# Reshaping a minibinder for a ubiquitin-like protein from Eubacteriales

The surface we are looking at is a patch of β-strands, bordered by a short helical stretch and by loops rich in charged side chains. It belongs to a ubiquitin-like domain-containing protein from Eubacteriales, and our sequence may be just one domain of it. An 88-residue minibinder covers the patch with two helices.

Here is the target: MILVEVQVPVLNRRYDFELDEESLVADLTELVAELIREKEELTGKTEKHCFYVLEQERILREDETLEQQGVRNGNILYLI

And here is the starting binder: MEEEETEREIETFLREWRKYKNYIHYLLREAARRRRRRRRAAAAARAADDADEEEDEEEERIAVVLIRYILELTARLLRKKRERRRAA

All structures and effects here are computed by comparing predicted interfaces, and none is measured. Mutations are always in the binder, and we judge each candidate against the parent sequence, the best design up to that point.

## 1. D56→T

We begin in the loop between the binder's helices, where D56 just grazes the target's R61. With threonine there, predicted affinity decreases sharply, and the model cannot place the binder reliably. So light a contact hardly explains this. Perhaps the negative charge matters near the target's arginines, or aspartate helps shape the loop. We keep the starting sequence.

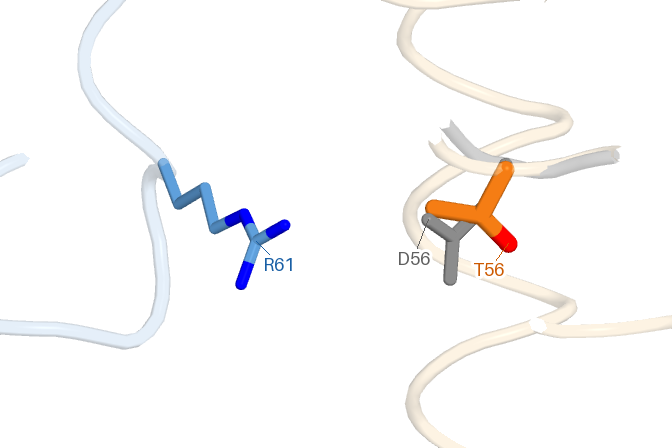
D56→T near the target's R61, with the old side chain in gray, the new one in orange and target residues in blue. Throughout, dashed lines are the polar contacts of just the one model drawn; the description keeps to bonds found in a majority of the models.

## 2. F13→K + L28→D

Both positions are in the first helix. F13 makes no consistent contact with the target, while L28 rests against its C50 and I59. The predicted effect is strongly negative, and no dependable binding arrangement emerges. Burying a charge against nonpolar side chains is probably costly, though the new lysine could also disturb the binder itself.

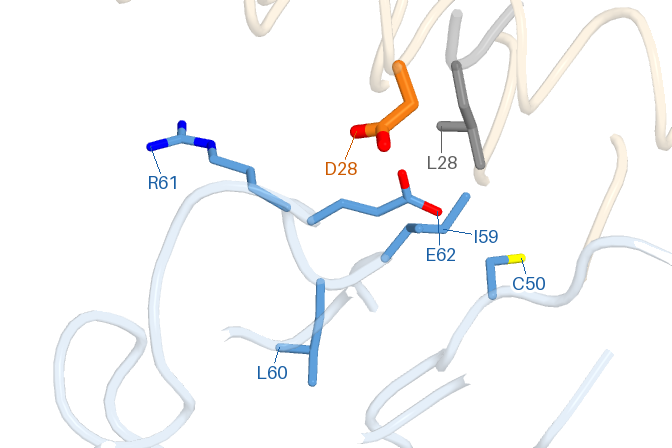
L28→D beside the target's C50, I59, L60, R61 and E62.

## 3. L71→I

In the second helix, L71 nestles among the target's P9, Y52 and Y78. The isoleucine candidate is predicted to bind worse. It keeps the tyrosines but trades P9 for I80. The two side chains are isomers, so the likely issue is shape: isoleucine branches closer to the backbone and fills the space differently.

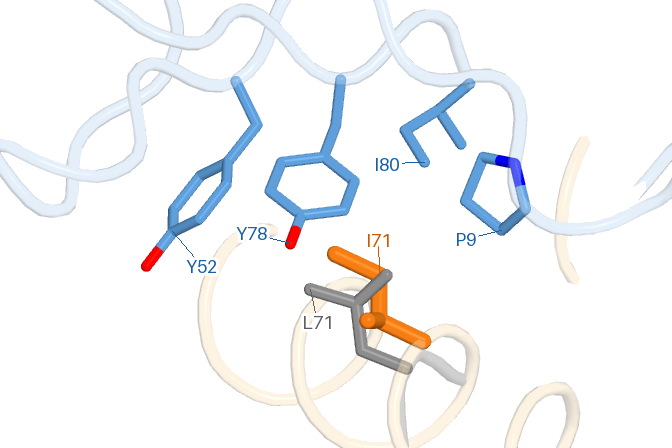
L71→I among the target's P9, Y52, Y78 and I80.

## 4. H25→W + V64→M

H25, in the first helix, lies along the target's K48, H49 and C50 and hydrogen-bonds to the K48 backbone. V64, in the second, touches the target's I59. Predicted binding is greatly reduced, and the binder's position becomes uncertain. Both replacements are larger, so crowding is plausible, but we cannot say at which site.

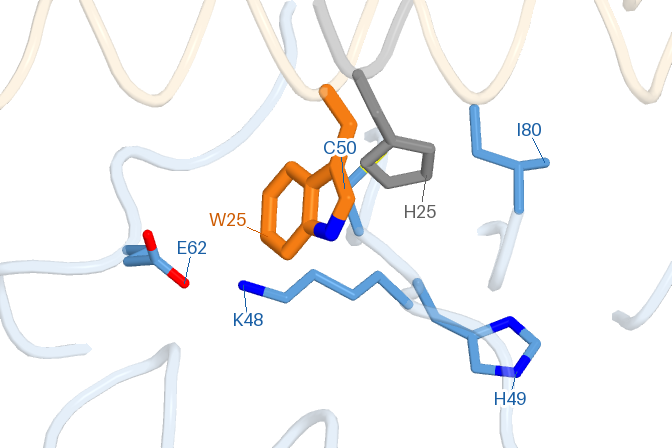
H25→W with the target's K48, H49, C50, E62 and I80.

## 5. R18→Y

R18 sits in the first helix without a regular partner on the target. When it becomes tyrosine, predicted affinity increases. Y18 leans against the target's E47 and hydrogen-bonds to it. Arginine might seem the natural match for a glutamate, but a stiffer ring tipped with a hydroxyl apparently fits this spot better. This candidate becomes the parent sequence.

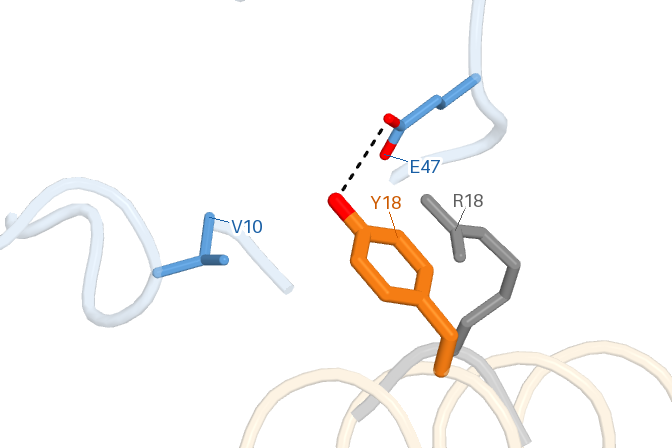
R18→Y with the target's V10 and E47.

## 6. E9→Q + A45→G

Neither of these first-helix residues has a lasting contact with the target. For the pair, the predicted effect is negative. The new residues also stay clear of the target, yet the binder's W17 loses touch with the target's P9. Local contacts don't explain that; glycine may loosen the helix, or the lost charge may matter.

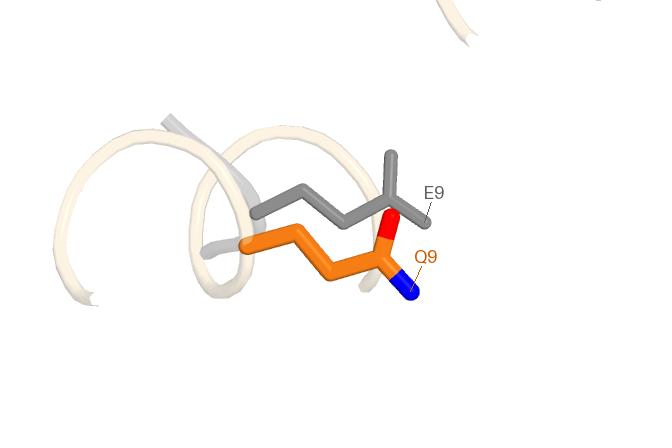
E9→Q, with no target residue close enough to be drawn.

## 7. E60→M + R68→Q

Here we remove charges from the second helix. E60 forms a salt bridge with the target's R61. R68 lies against the target's E57, forms a salt bridge with it and hydrogen-bonds to Y52. This candidate is predicted to bind much worse, with no trustworthy model of the complex. Neutral side chains cannot preserve those salt bridges, a likely cost that we cannot divide between the mutations.

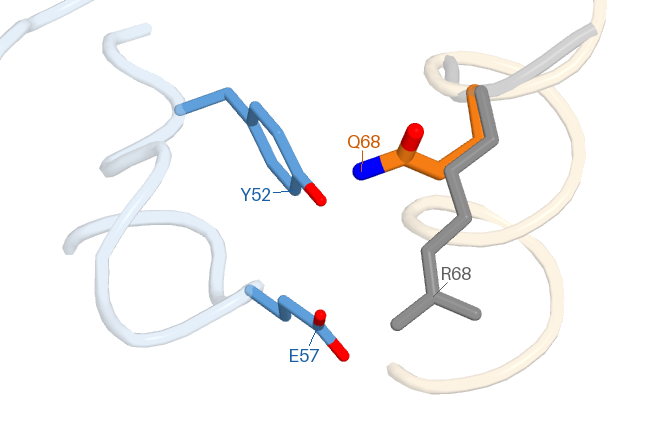
R68→Q near the target's Y52 and E57, with the variant laid onto the earlier design's pose.

## 8. A47→P + L78→N

The binder's A47 is a loop residue with no stable target contact, and its L78, in the second helix, touches the target's N12. Predicted affinity decreases steeply. The proline remains off the interface and N78 still meets N12, but the binder's R68 loses its hydrogen bond to the target's Y52. Proline may redirect the loop, or asparagine, a poor helix former, may unsettle its helix.

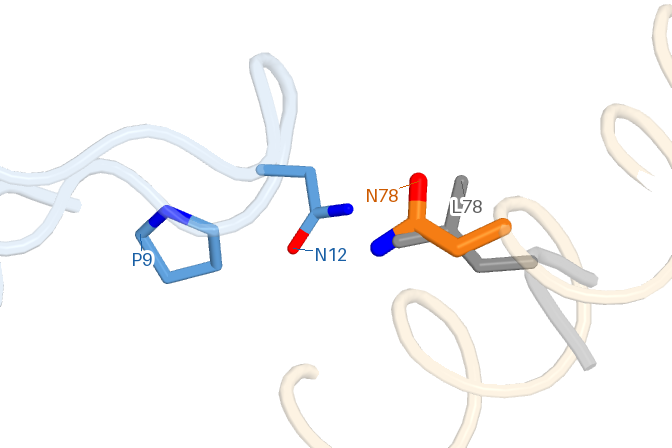
L78→N near the target's P9 and N12, with the old binder laid onto the new pose.

## 9. Y18→R + L71→W

One mutation restores the original arginine in place of Y18, which contacts the target's E47. The other enlarges L71, between the target's P9, Y52 and Y78. Predicted binding is reduced by a wide margin, and the model finds no convincing placement. The starting binder docks with R18 present, so suspicion falls mainly on tryptophan, which is probably too bulky here.

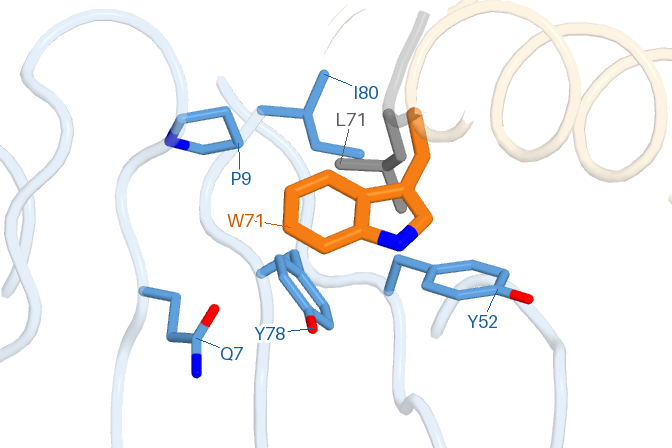
L71→W among the target's Q7, P9, Y52, Y78 and I80.

## 10. I67→L + T74→S

In the second helix, I67 sits against the target's Y52, I59 and I80, and T74 against its P9. Predicted binding is essentially unchanged. L67 keeps the same partners, while the smaller S74 only brushes P9. These conservative swaps seem tolerated together, but neither is carried forward.

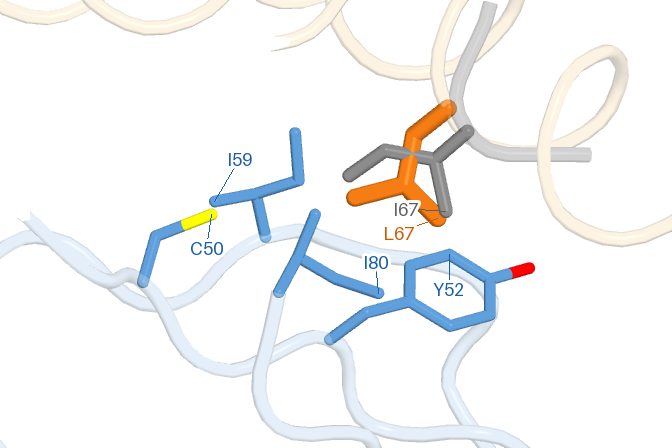
I67→L among the target's C50, Y52, I59 and I80.

## 11. L28→A + E60→R

L28 covers the target's C50 and I59, and E60 pairs with its R61. The predicted effect is large and negative, leaving the binder without a well-defined position. Alanine would leave a nonpolar patch underfilled, and arginine would turn attraction into repulsion. Either could be responsible.

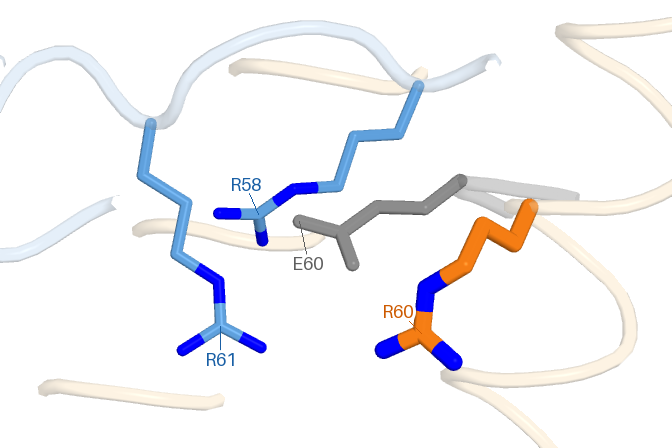
E60→R near the target's R58 and R61.

## 12. R35→F

R35, in the first helix, has mixed company: it forms a salt bridge with the target's D63 but also lies against the like-charged R61. With phenylalanine, predicted affinity decreases dramatically, and the docking becomes unreliable. Any relief from repulsion seems outweighed by putting a rigid, nonpolar ring on a charged loop.

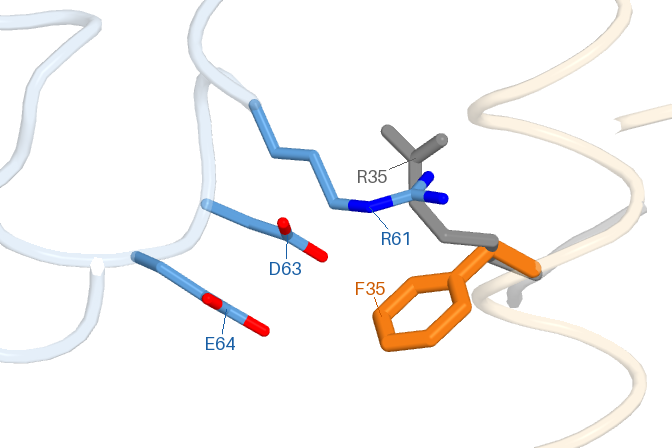
R35→F beside the target's R61, D63 and E64.

## 13. L71→M

We return to L71 and its target partners P9, Y52 and Y78, this time with a flexible, unbranched side chain. Predicted binding is reduced. M71 holds on to Y78 alone, and the binder's R68 no longer hydrogen-bonds to the target's Y52. Taken with isoleucine and tryptophan, this suggests the site needs leucine's shape as well as its hydrophobicity.

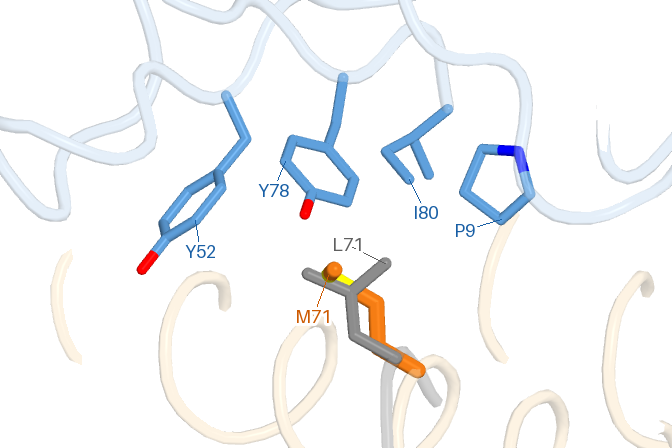
L71→M with the target's P9, Y52, Y78 and I80.

## 14. H25→F + T74→S

H25 runs along the target's K48, H49 and C50, with a hydrogen bond to the K48 backbone, and T74 touches its P9. This time the candidate is predicted to bind better. F25 keeps the same neighbors without the hydrogen bond, and S74 has little contact with P9. Elsewhere, the binder's L14 reaches the target's V10, its K21 hydrogen-bonds to the target's I80 backbone, and its R39 gains a salt bridge to the target's E64.

A nonpolar ring smaller than tryptophan may let the first helix settle more closely, although neither mutation is tested alone. Both enter the parent sequence, joining Y18.

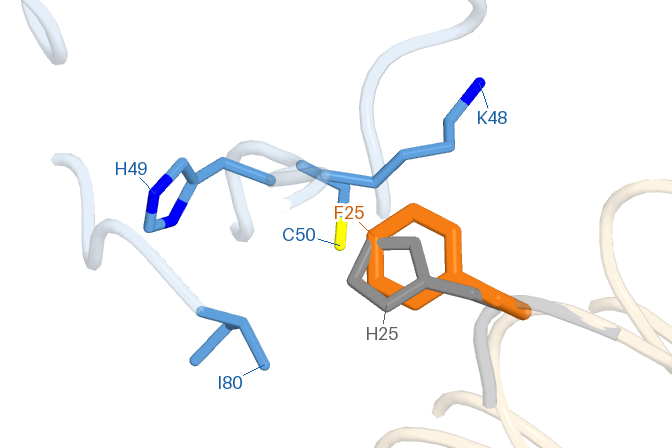
H25→F against the target's K48, H49, C50 and I80.

## 15. L14→F + R35→F

In the first helix, L14 now touches the target's V10, while R35 lies against R61 without its earlier bridge to D63. Predicted affinity decreases markedly, and no credible complex forms in the model. R35→F had a similar effect alone, so we learn little about F14. The salt bridge is probably not the whole reason arginine suits position 35.

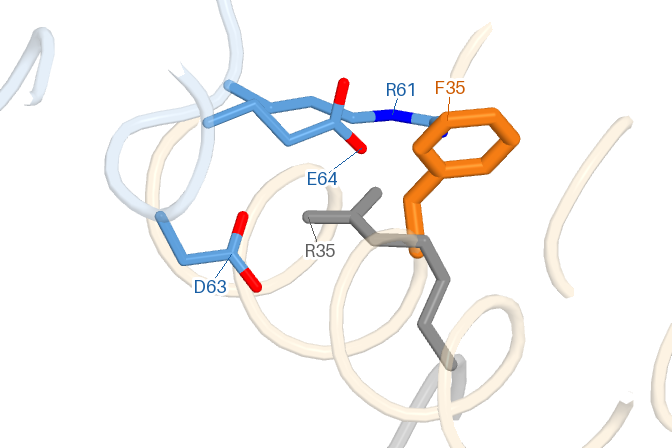
R35→F near the target's R61, D63 and E64, with the variant laid onto the earlier design's pose.

## 16. I67→L

I67 still contacts the target's Y52, I59 and I80, and we now change it by itself. Predicted binding is severely reduced, with no clear placement of the binder. Yet this sequence differs from candidate 10 only in having F25 instead of H25. The contacts don't explain the contrast, but F25 may seat the binder in a way that leaves less freedom at position 67. The parent sequence stands.

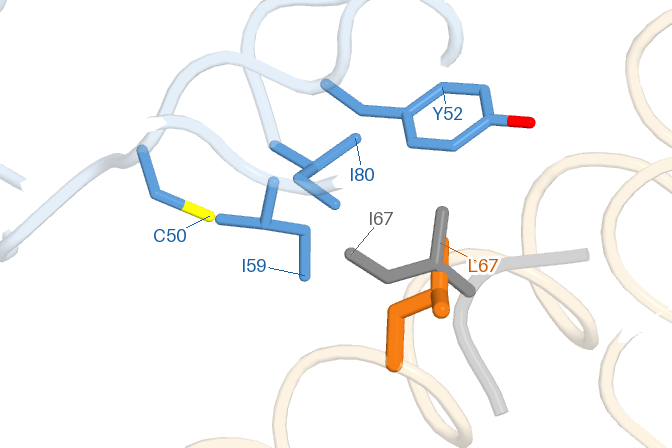
I67→L with the target's C50, Y52, I59 and I80.

## What this target wants

The best design is candidate 14, carrying R18→Y + H25→F + T74→S. Its modelled interface is confident, and it is predicted to bind far better than the starting binder.

Its sequence is: MEEEETEREIETFLREWYKYKNYIFYLLREAARRRRRRRRAAAAARAADDADEEEDEEEERIAVVLIRYILELSARLLRKKRERRRAA

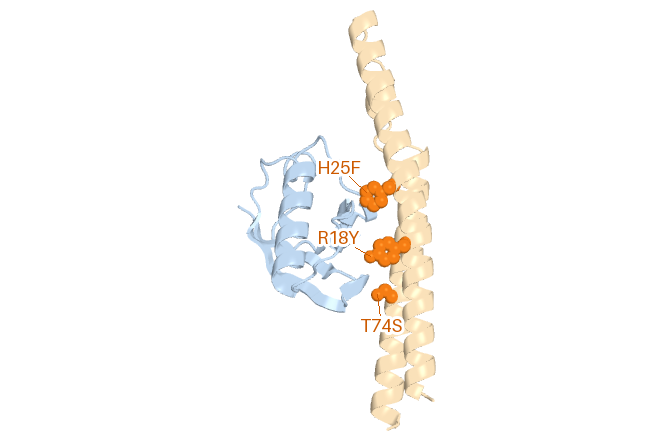
The whole final complex, with the target in pale blue, the binder in pale orange and side chains that differ from the start as orange spheres.

The predictions favor a closely fitted nonpolar center. The binder's L28, V64 and I67 gather around the target's I59, and its L71 fits between the target's P9, Y52 and Y78. Leucine is preferred at 71, and isoleucine at 67 when F25 is present. The binder's W17 and K21, never varied, also contribute contacts, W17 with the target's P9, V10 and I80, and K21 with its E47, K48 and I80.

Beside the target's loop from E47 to H49, the predictions favor rings: tyrosine at binder position 18 and phenylalanine at 25, the latter supported only together with S74.

Around the rim, they favor keeping charges. In the final model, the binder's D56 and E60 pair with the target's R58 and R61, its R68 with the target's E57, and its R39 with the target's D63 and E64. The binder's R35 is worth keeping despite its like-charged neighbor.

The things to avoid, on these predictions, are threonine at 56, phenylalanine at 35 and reshaping L71. Paired mutations also caution against charging, shrinking or overfilling the center, stripping or reversing rim charges, and introducing glycine or proline even away from the interface.